User: My target is a DUF3253 domain-containing protein from Alphaproteobacteria, and I have a 79-residue minibinder for it.

Target: MSENAPDKPADKLDPVAETILALLQEAGPGASIAPDAVARAFWRPRAKPSDPADGWRRYMNAVNQQARHLARAGRIEILRKGEPVEDPHAPIKGVIRLRLPQG

Starting binder: GLEEIAEDIVDDWIINGGKDAMRSAAVQAKYAYPDELKDGNAAEEIVRLLPRVLESVSEELREEIREAAEEVIREELGQ

A model of the two together, with the target as the first chain:
């Protein structure tokens, strides 16, 4: 008999990563979004009245980090100059955009 | 380097359409090229590189893209 123990949550996603995926699903296949759009979307429901208008900037490093995690897991593509990065495990430098995998 | 930043900003106009995409590229540059942008003169150096970067752009678009890029670079990366 198979065991009834709950499976471990595999690949539990950081809330920033969930935001990336949600925005890409909303944008649809073939569309790309920039990391700063993710940072703004993540920050908006968390913003406090006392925050500066550019408070979303504090999430930019987290967005870039989570985008790399998702790309390494095959959940998104990272684009450089309009083209998917070939090896998501290699360092990625420069301005990027994010897209659902083409398939 | 600084020329690569100018290229990314101009390319984003071409690939993703217009000044809003270009502004996003400039915003991102602070996080993608942190060492290059530590120098307080970096934005003006990037602006000085625009004529070279724009040589690959059609002549019809160069002035429009240059004006937009200078504004965006100065607003987001410098002054």
């Amino acid at each position: 008999m198979s065991e009834n123990a709950p499976d471990k949550p595999a690949d539990k996603l950081d809330p920033v990563a969930e935001t990336i995926l949600a925005l890409l699903q909303e944008a649809g296949p073939g569309a790309s979004i920039a990391p700063d759009a993710v940072a703004r979307a993540f920050w908006r429901p968390r913003a406090k009245p006392s925050d500066p208008a550019d408070g979303w900037r504090r999430y930019m490093n987290a967005v870039n980090q989570q985008a790399r995690h998702l790309a390494r897991a095959g959940r998104i593509e990272i684009l450089r100059k309009g083209e998917p990065v070939e090896d998501p495990h290699a360092p990625i430098k420069g301005v990027i955009r994010l897209r659902l995998p083409q398939g | 380097g600084l020329e690569e930043i100018a290229e990314d900003i101009v390319d984003d106009w071409i690939i993703n359409g217009g000044k809003d995409a270009m502004r996003s590229a400039a915003v991102q540059a602070k996080y993608a090229y942190p060492d290059e942008l530590k120098d307080g003169n970096a934005a003006e150096e990037i602006v000085r590189l625009l004529p070279r970067v724009l040589e690959s752009v059609s002549e019809e678009l160069r002035e429009e893209i240059r004006e937009a890029a200078e504004e965006v670079i100065r607003e987001e990366l410098g002054q």

What is the site like?

Expert: It combines the target's basic Arg57, Arg80, Lys81 and Arg97 with acidic Asp36 and nonpolar Pro35, Trp56, Met60 and Val95. Every structure and outcome here reflects a computed view of the interface, not a laboratory measurement.

User: The first candidate puts glutamate in place of Asp11, which salt-bridges target Lys81, and aspartate in place of Ser24, which hydrogen-bonds to target Asp36. Is that an improvement or a regression?

Expert: A predicted regression, so the start remains the baseline. Glu11 keeps the bridge. Asp24 pairs with target Arg97 but sits beside target Asp36, where repulsion may outweigh that gain.

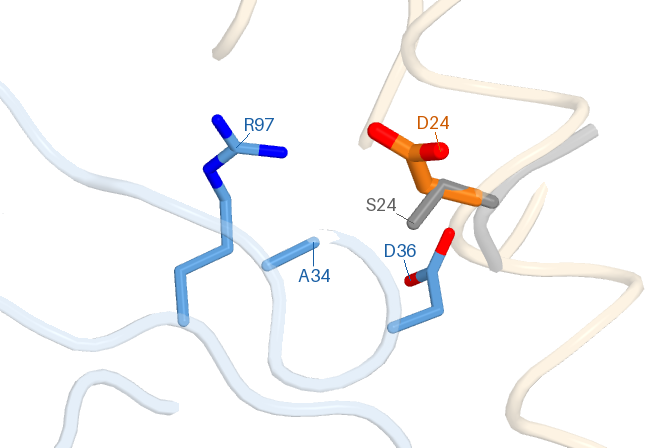
Aspartate in place of Ser24 near target Ala34, Asp36 and Arg97, with the old side chain gray, the new orange and target residues blue. Throughout, dashed lines are the polar contacts of just the one model drawn; the text counts only contacts that most of the models share.

User: Binder Asp8 bridges target Arg80 and Lys81, Asn16 touches target Arg97, and Tyr31 rests on target Met60. How would glutamine, aspartate and leucine in their respective places change the interaction?

Expert: They are predicted to weaken it greatly, leaving no reliable pose. Losing Asp8's charge is one possible cause.

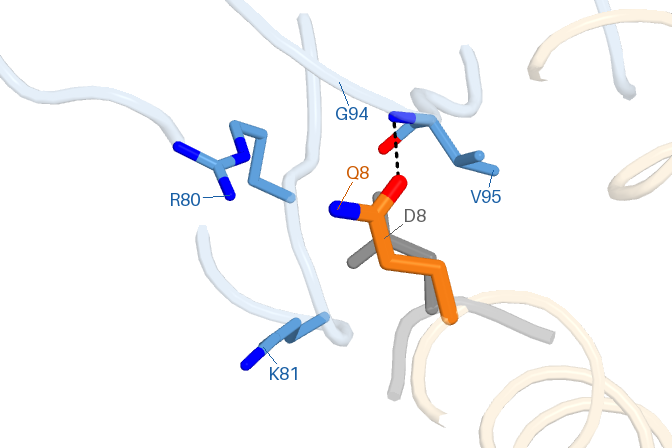
Glutamine in place of Asp8, near target Arg80, Lys81 and Val95.

User: Would aspartate in place of Ser24 help or hurt alongside asparagine in place of Gln28, which contacts target Pro35, Val95 and the Ile96 backbone?

Expert: Hurt, by prediction. Asn28 hydrogen-bonds to target Asp36, but Asp24 again brings a like charge near that residue, probably at a cost.

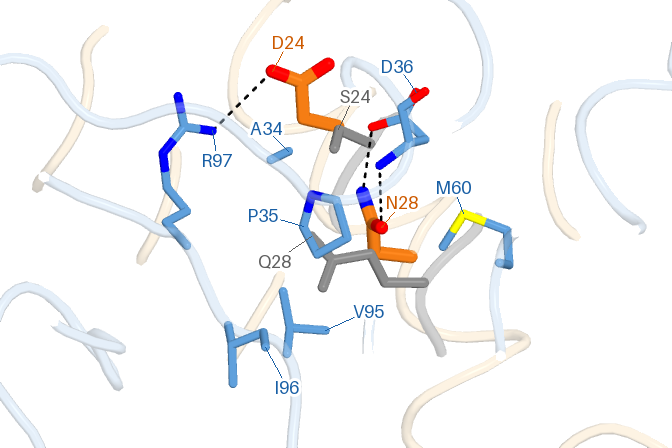
Asparagine in place of Gln28 and aspartate in place of Ser24, near target Pro35, Asp36 and Arg97.

User: Binder Ile15 lies against target Lys81 and Gly82, while binder Ala25 and Gln28 both touch target Val95. What is your verdict on lysine, glycine and leucine in their respective places?

Expert: A major predicted hindrance, with no well-defined pose. Lys15 may repel target Lys81, glycine may loosen the second helix, and leucine cannot keep glutamine's hydrogen bond to the target's Ile96 backbone.

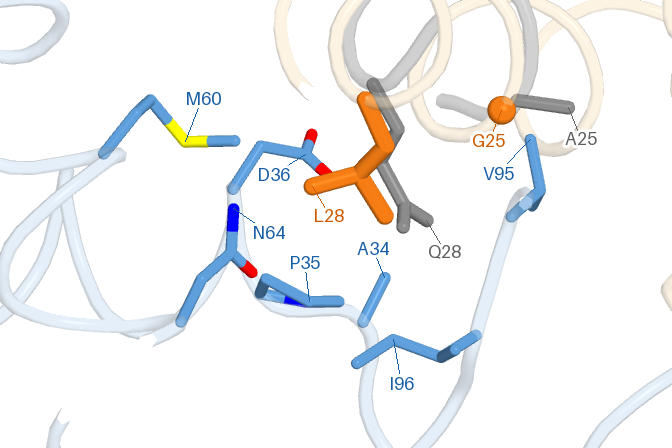
Leucine in place of Gln28 and glycine in place of Ala25, overlaid on the earlier pose near target Pro35, Val95 and Ile96.

User: Which direction does binding take with asparagine in place of that same Gln28 and tyrosine in place of Trp13, which has no steady target contact?

Expert: Upward in the prediction, and both mutations enter the baseline. Asn28 lies against target Pro35 and hydrogen-bonds to target Asp36's side chain and backbone. Tyr13 makes no lasting contact, so those bonds are the likelier explanation, though neither mutation is tested alone.

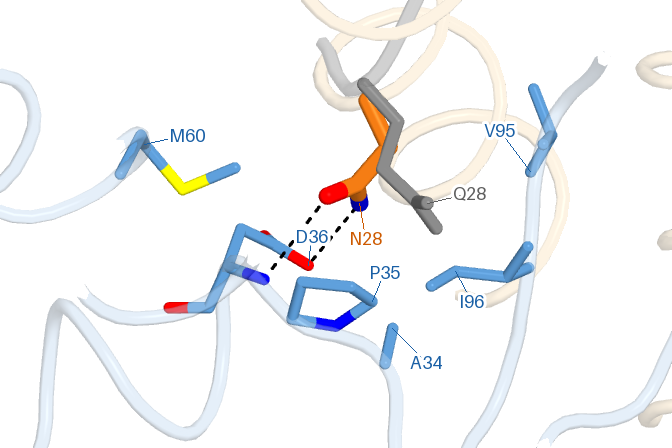
Asparagine in place of Gln28, near target Pro35, Asp36 and Val95.

User: How does binding shift with tryptophan in place of both that Asn28 and Glu7, a salt-bridge partner of target Lys81?

Expert: Predicted binding shifts steeply downward, with no dependable placement. The large ring may not fit where asparagine does, and a charge pair goes too.

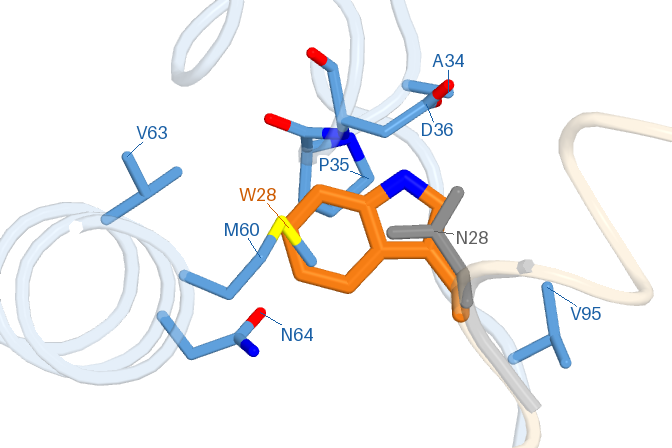
Tryptophan in place of Asn28, overlaid on the earlier pose near target Pro35, Asp36 and Met60.

User: Binder Ala21, Ala42 and Ala68 lack steady target contacts. Are proline, serine and aspartate in their respective places an improvement or a regression?

Expert: A predicted improvement, and all three join the baseline. Pro21 only grazes target Arg97 and the others stay off the interface, so contacts don't explain the gain.

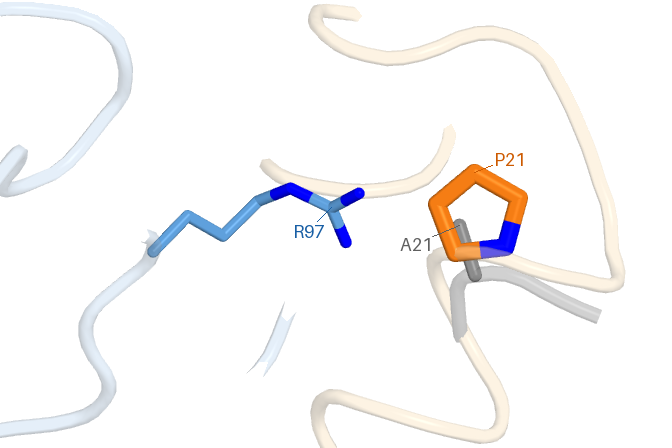
Proline in place of Ala21, near target Arg97.

User: Binder Asp12 brushes target Val95 and Arg97, Ile15 meets target Lys81 and Gly82, and Val27 lies against target Asp36 and Trp56. How would glutamate in place of the first two, with alanine in place of Val27, change the interaction?

Expert: They would weaken it sharply, as modelled. Binder Glu12 and Glu76 gain bridges to target Arg97 and Arg57 respectively, but Glu15 and Ala27 hardly reach the surface. Lost packing may outweigh the added charge pairs.

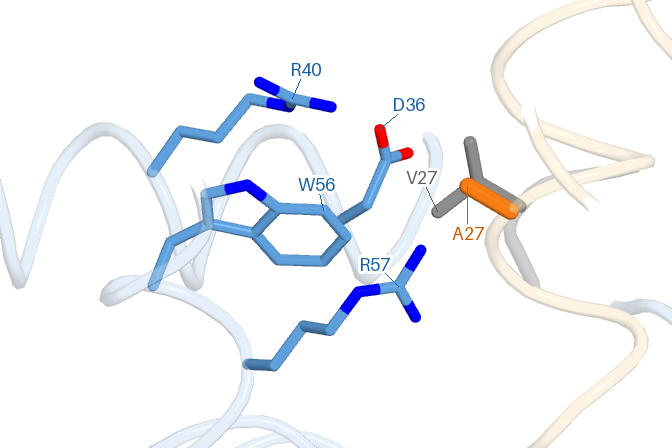
Alanine in place of Val27, near target Asp36, Trp56 and Arg57.

User: Binder Tyr31 now hydrogen-bonds to target Arg57 besides touching Met60, and binder Glu76 skims that arginine. Would glutamine in place of Tyr31 and arginine in place of Glu76 help or hurt?

Expert: Hurt considerably, the prediction says. The binder sits differently, and neither new residue holds a contact. Losing the ring or adding positive charge near target Arg57 could be responsible.

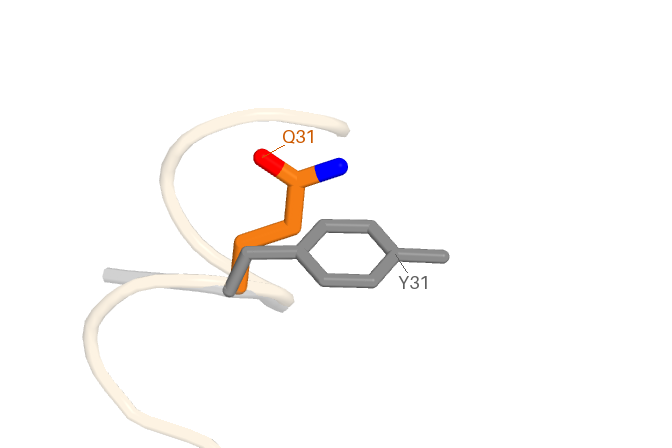
Glutamine in place of Tyr31, with the old binder overlaid on the new pose.

User: Binder Asn16 leans on target Arg97, and Tyr33 on target Gly94. What is your verdict on serine and alanine in their respective places, plus aspartate in place of Glu76?

Expert: A large predicted hindrance. The pose changes, and of the three only Ser16 brushes the target, at Arg57. The shorter side chains may no longer support the earlier arrangement.

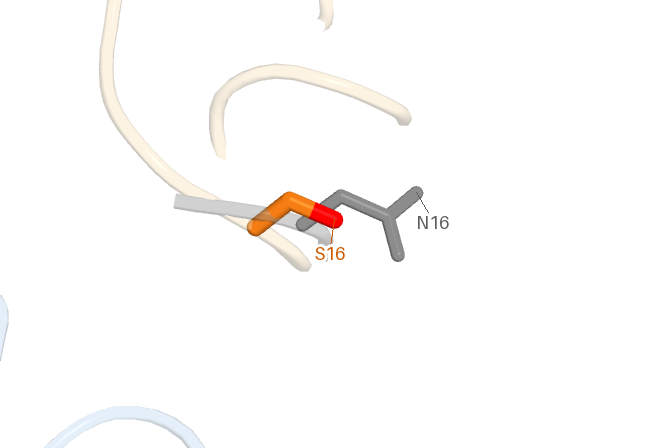
Serine in place of Asn16, with the old binder overlaid on the new pose.

User: Which way does binding go with alanine in place of Ile15, beside target Lys81 and Gly82, and glutamate in place of Asn28, the partner of target Asp36?

Expert: Predicted binding is about the same, so the baseline stays. Ala15 makes little contact, while Glu28 touches target Pro35 and Val95 and hydrogen-bonds to target Asn64, perhaps offsetting the losses.

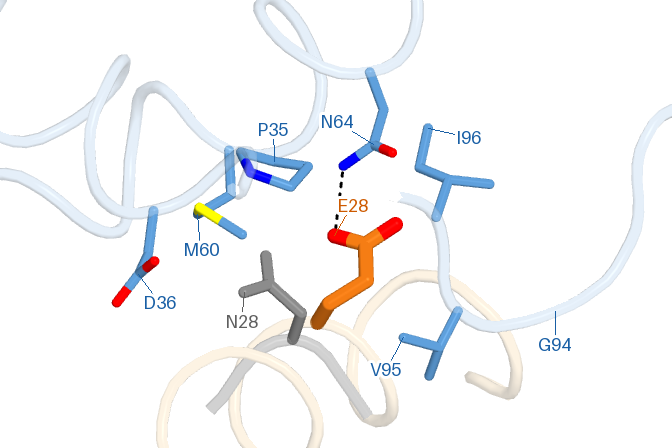
Glutamate in place of Asn28, near target Pro35, Asn64 and Val95.

User: Binder Glu7 now just grazes target Lys81, Ile15 rests against it, and Tyr33 meets target Gly94. How does binding shift with asparagine, tyrosine and arginine in their respective places?

Expert: Far downward, as computed, without a convincing pose. Bulk at position 15 or an arginine facing a basic surface might be to blame.

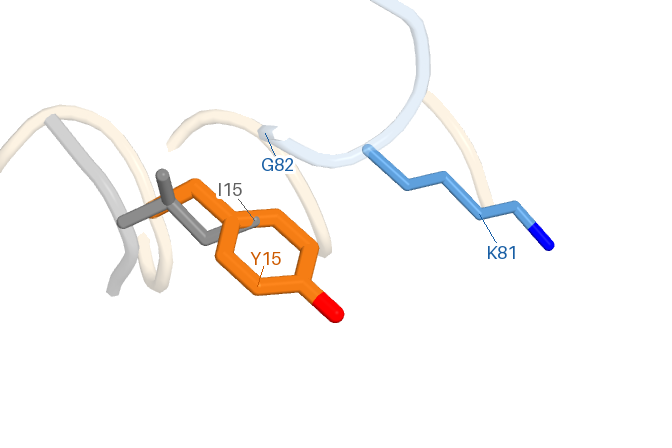
Tyrosine in place of Ile15, near target Lys81 and Gly82.

User: Next come glycine in place of Asp12, isoleucine in place of Val47 and proline in place of Ser58. Only Asp12 reaches the target, lightly, at Val95 and Arg97. Is this an improvement or a regression?

Expert: A predicted improvement, making this candidate the baseline. None of the new residues holds a contact, but binder Asn16 gains a hydrogen bond to target Arg97 and Glu76 a bridge to target Arg57, while Ile15 leaves target Gly82. The benefit may be indirect.

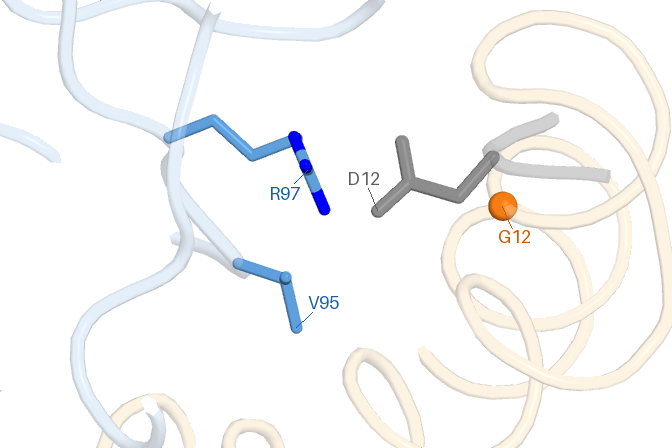
Glycine in place of Asp12, near target Val95 and Arg97.

User: Binder Asp8 holds target Arg80, Lys81 and Val95, Tyr33 meets target Lys93 and Gly94, and binder Glu36 skims that Lys93. How would proline, phenylalanine and aspartate in their respective places change the interaction?

Expert: They are expected to weaken it severely, with no trustworthy pose. Proline removes Asp8's charge and may also distort the first helix.

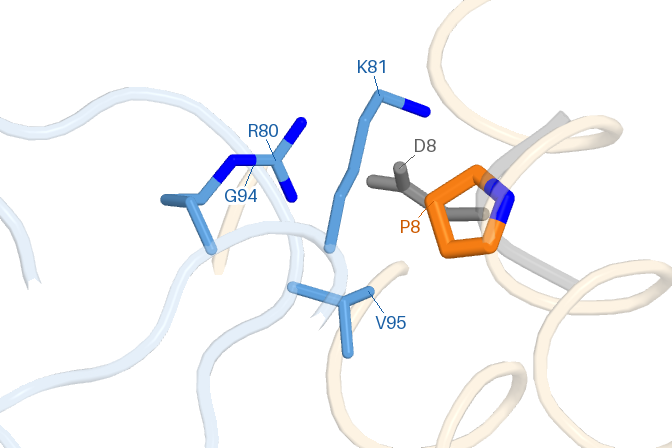
Proline in place of Asp8, overlaid on the earlier pose near target Arg80, Lys81 and Val95.

User: Binder Asn16 bonds to target Arg97, Met22 has no steady contact, and Ala32 nestles against target Gly94 and Val95. Would glutamate, tyrosine and aspartate in their respective places help or hurt?

Expert: Hurt badly, by prediction, and no clear pose emerges. Pressing a charge into Ala32's close contact is a plausible cause.

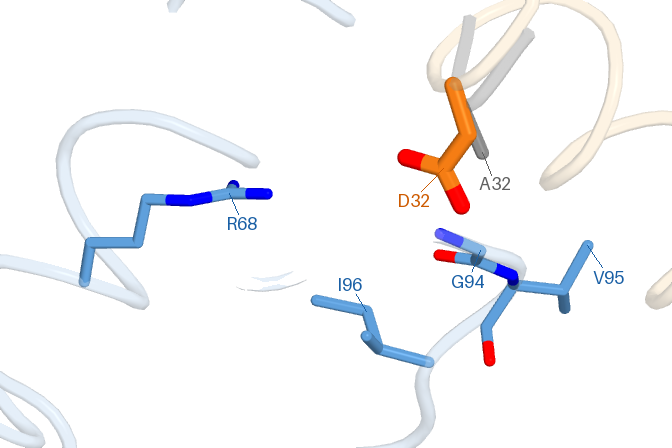
Aspartate in place of Ala32, overlaid on the earlier pose near target Gly94 and Val95.

User: What is your verdict on proline in place of Asp8 with glycine in place of Ala25, which grazes target Val95, and leucine in place of Asn28, which bonds to target Asp36?

Expert: A serious predicted hindrance, leaving the placement uncertain. Leucine cannot form asparagine's side-chain hydrogen bonds, and proline and glycine may both destabilize helices.

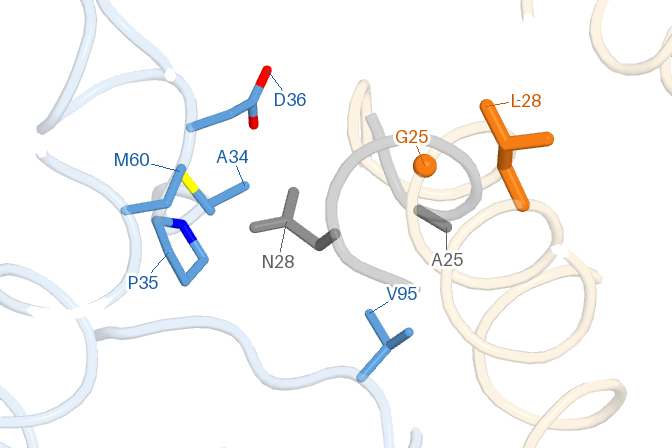
Leucine in place of Asn28 and glycine in place of Ala25, overlaid on the earlier pose near target Pro35, Asp36 and Val95.

User: Binder Ile15 touches target Lys81, Lys30 sits near like-charged target Arg57, and Tyr31 contacts target Arg57 and Met60. Which direction does binding take with valine, tyrosine and arginine in their respective places?

Expert: Sharply downward in the prediction, with no settled pose. Arg31 may sacrifice packing on target Met60 while repelling target Arg57.

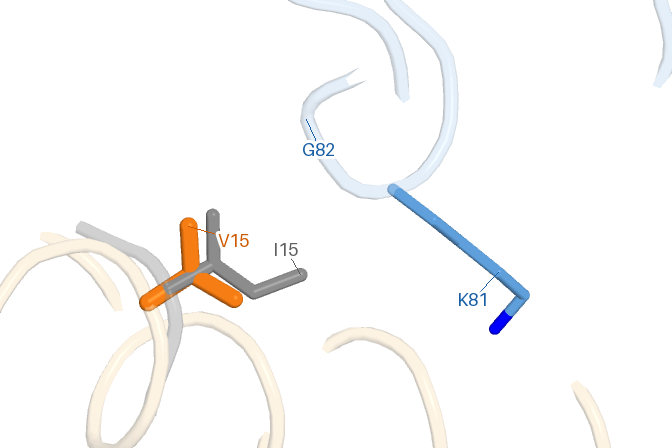
Valine in place of Ile15, overlaid on the earlier pose near target Lys81 and Gly82.

User: Which candidate is best overall?

Expert: The one carrying Gly12, Tyr13, Pro21, Asn28, Ser42, Ile47, Pro58 and Asp68. It is predicted to bind far better than the start, with a confidently modelled interface.

Final binder: GLEEIAEDIVDGYIINGGKDPMRSAAVNAKYAYPDELKDGNSAEEIIRLLPRVLESVPEELREEIREDAEEVIREELGQ

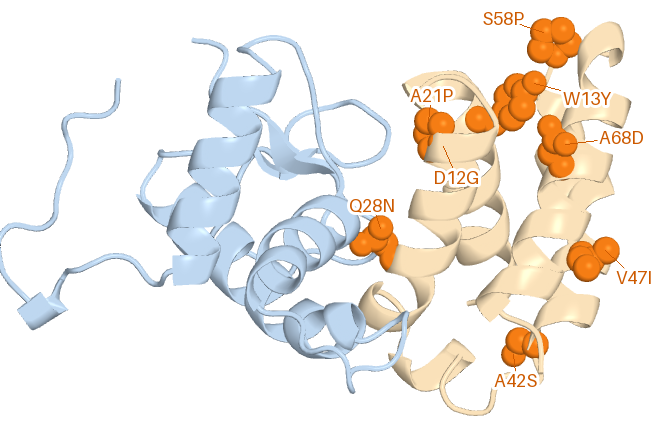
The final complex, with the target pale blue, the binder pale orange and side chains that differ from the start as orange spheres.

User: What does this target want from a binder?

Expert: The predictions favor acidic residues at binder positions 7, 8 and 11 facing target Lys81, with Asp8 also reaching target Arg80 and the Val95 backbone. Opposite target Asp36 they favor neutral hydrogen bonders, Ser24 and Asn28, although glutamate at 28 is tolerated in one combination. Binder Ile15, Val27, Tyr31, small Ala32 and Tyr33 supply packing, while Asn16 and Glu76 engage target Arg97 and Arg57.

They disfavor aspartate at 24, losing Asp8 or Tyr31, trimming Val27, leucine or tryptophan at 28, and an acid at 32. Every candidate combines mutations, so each of these preferences is an inference.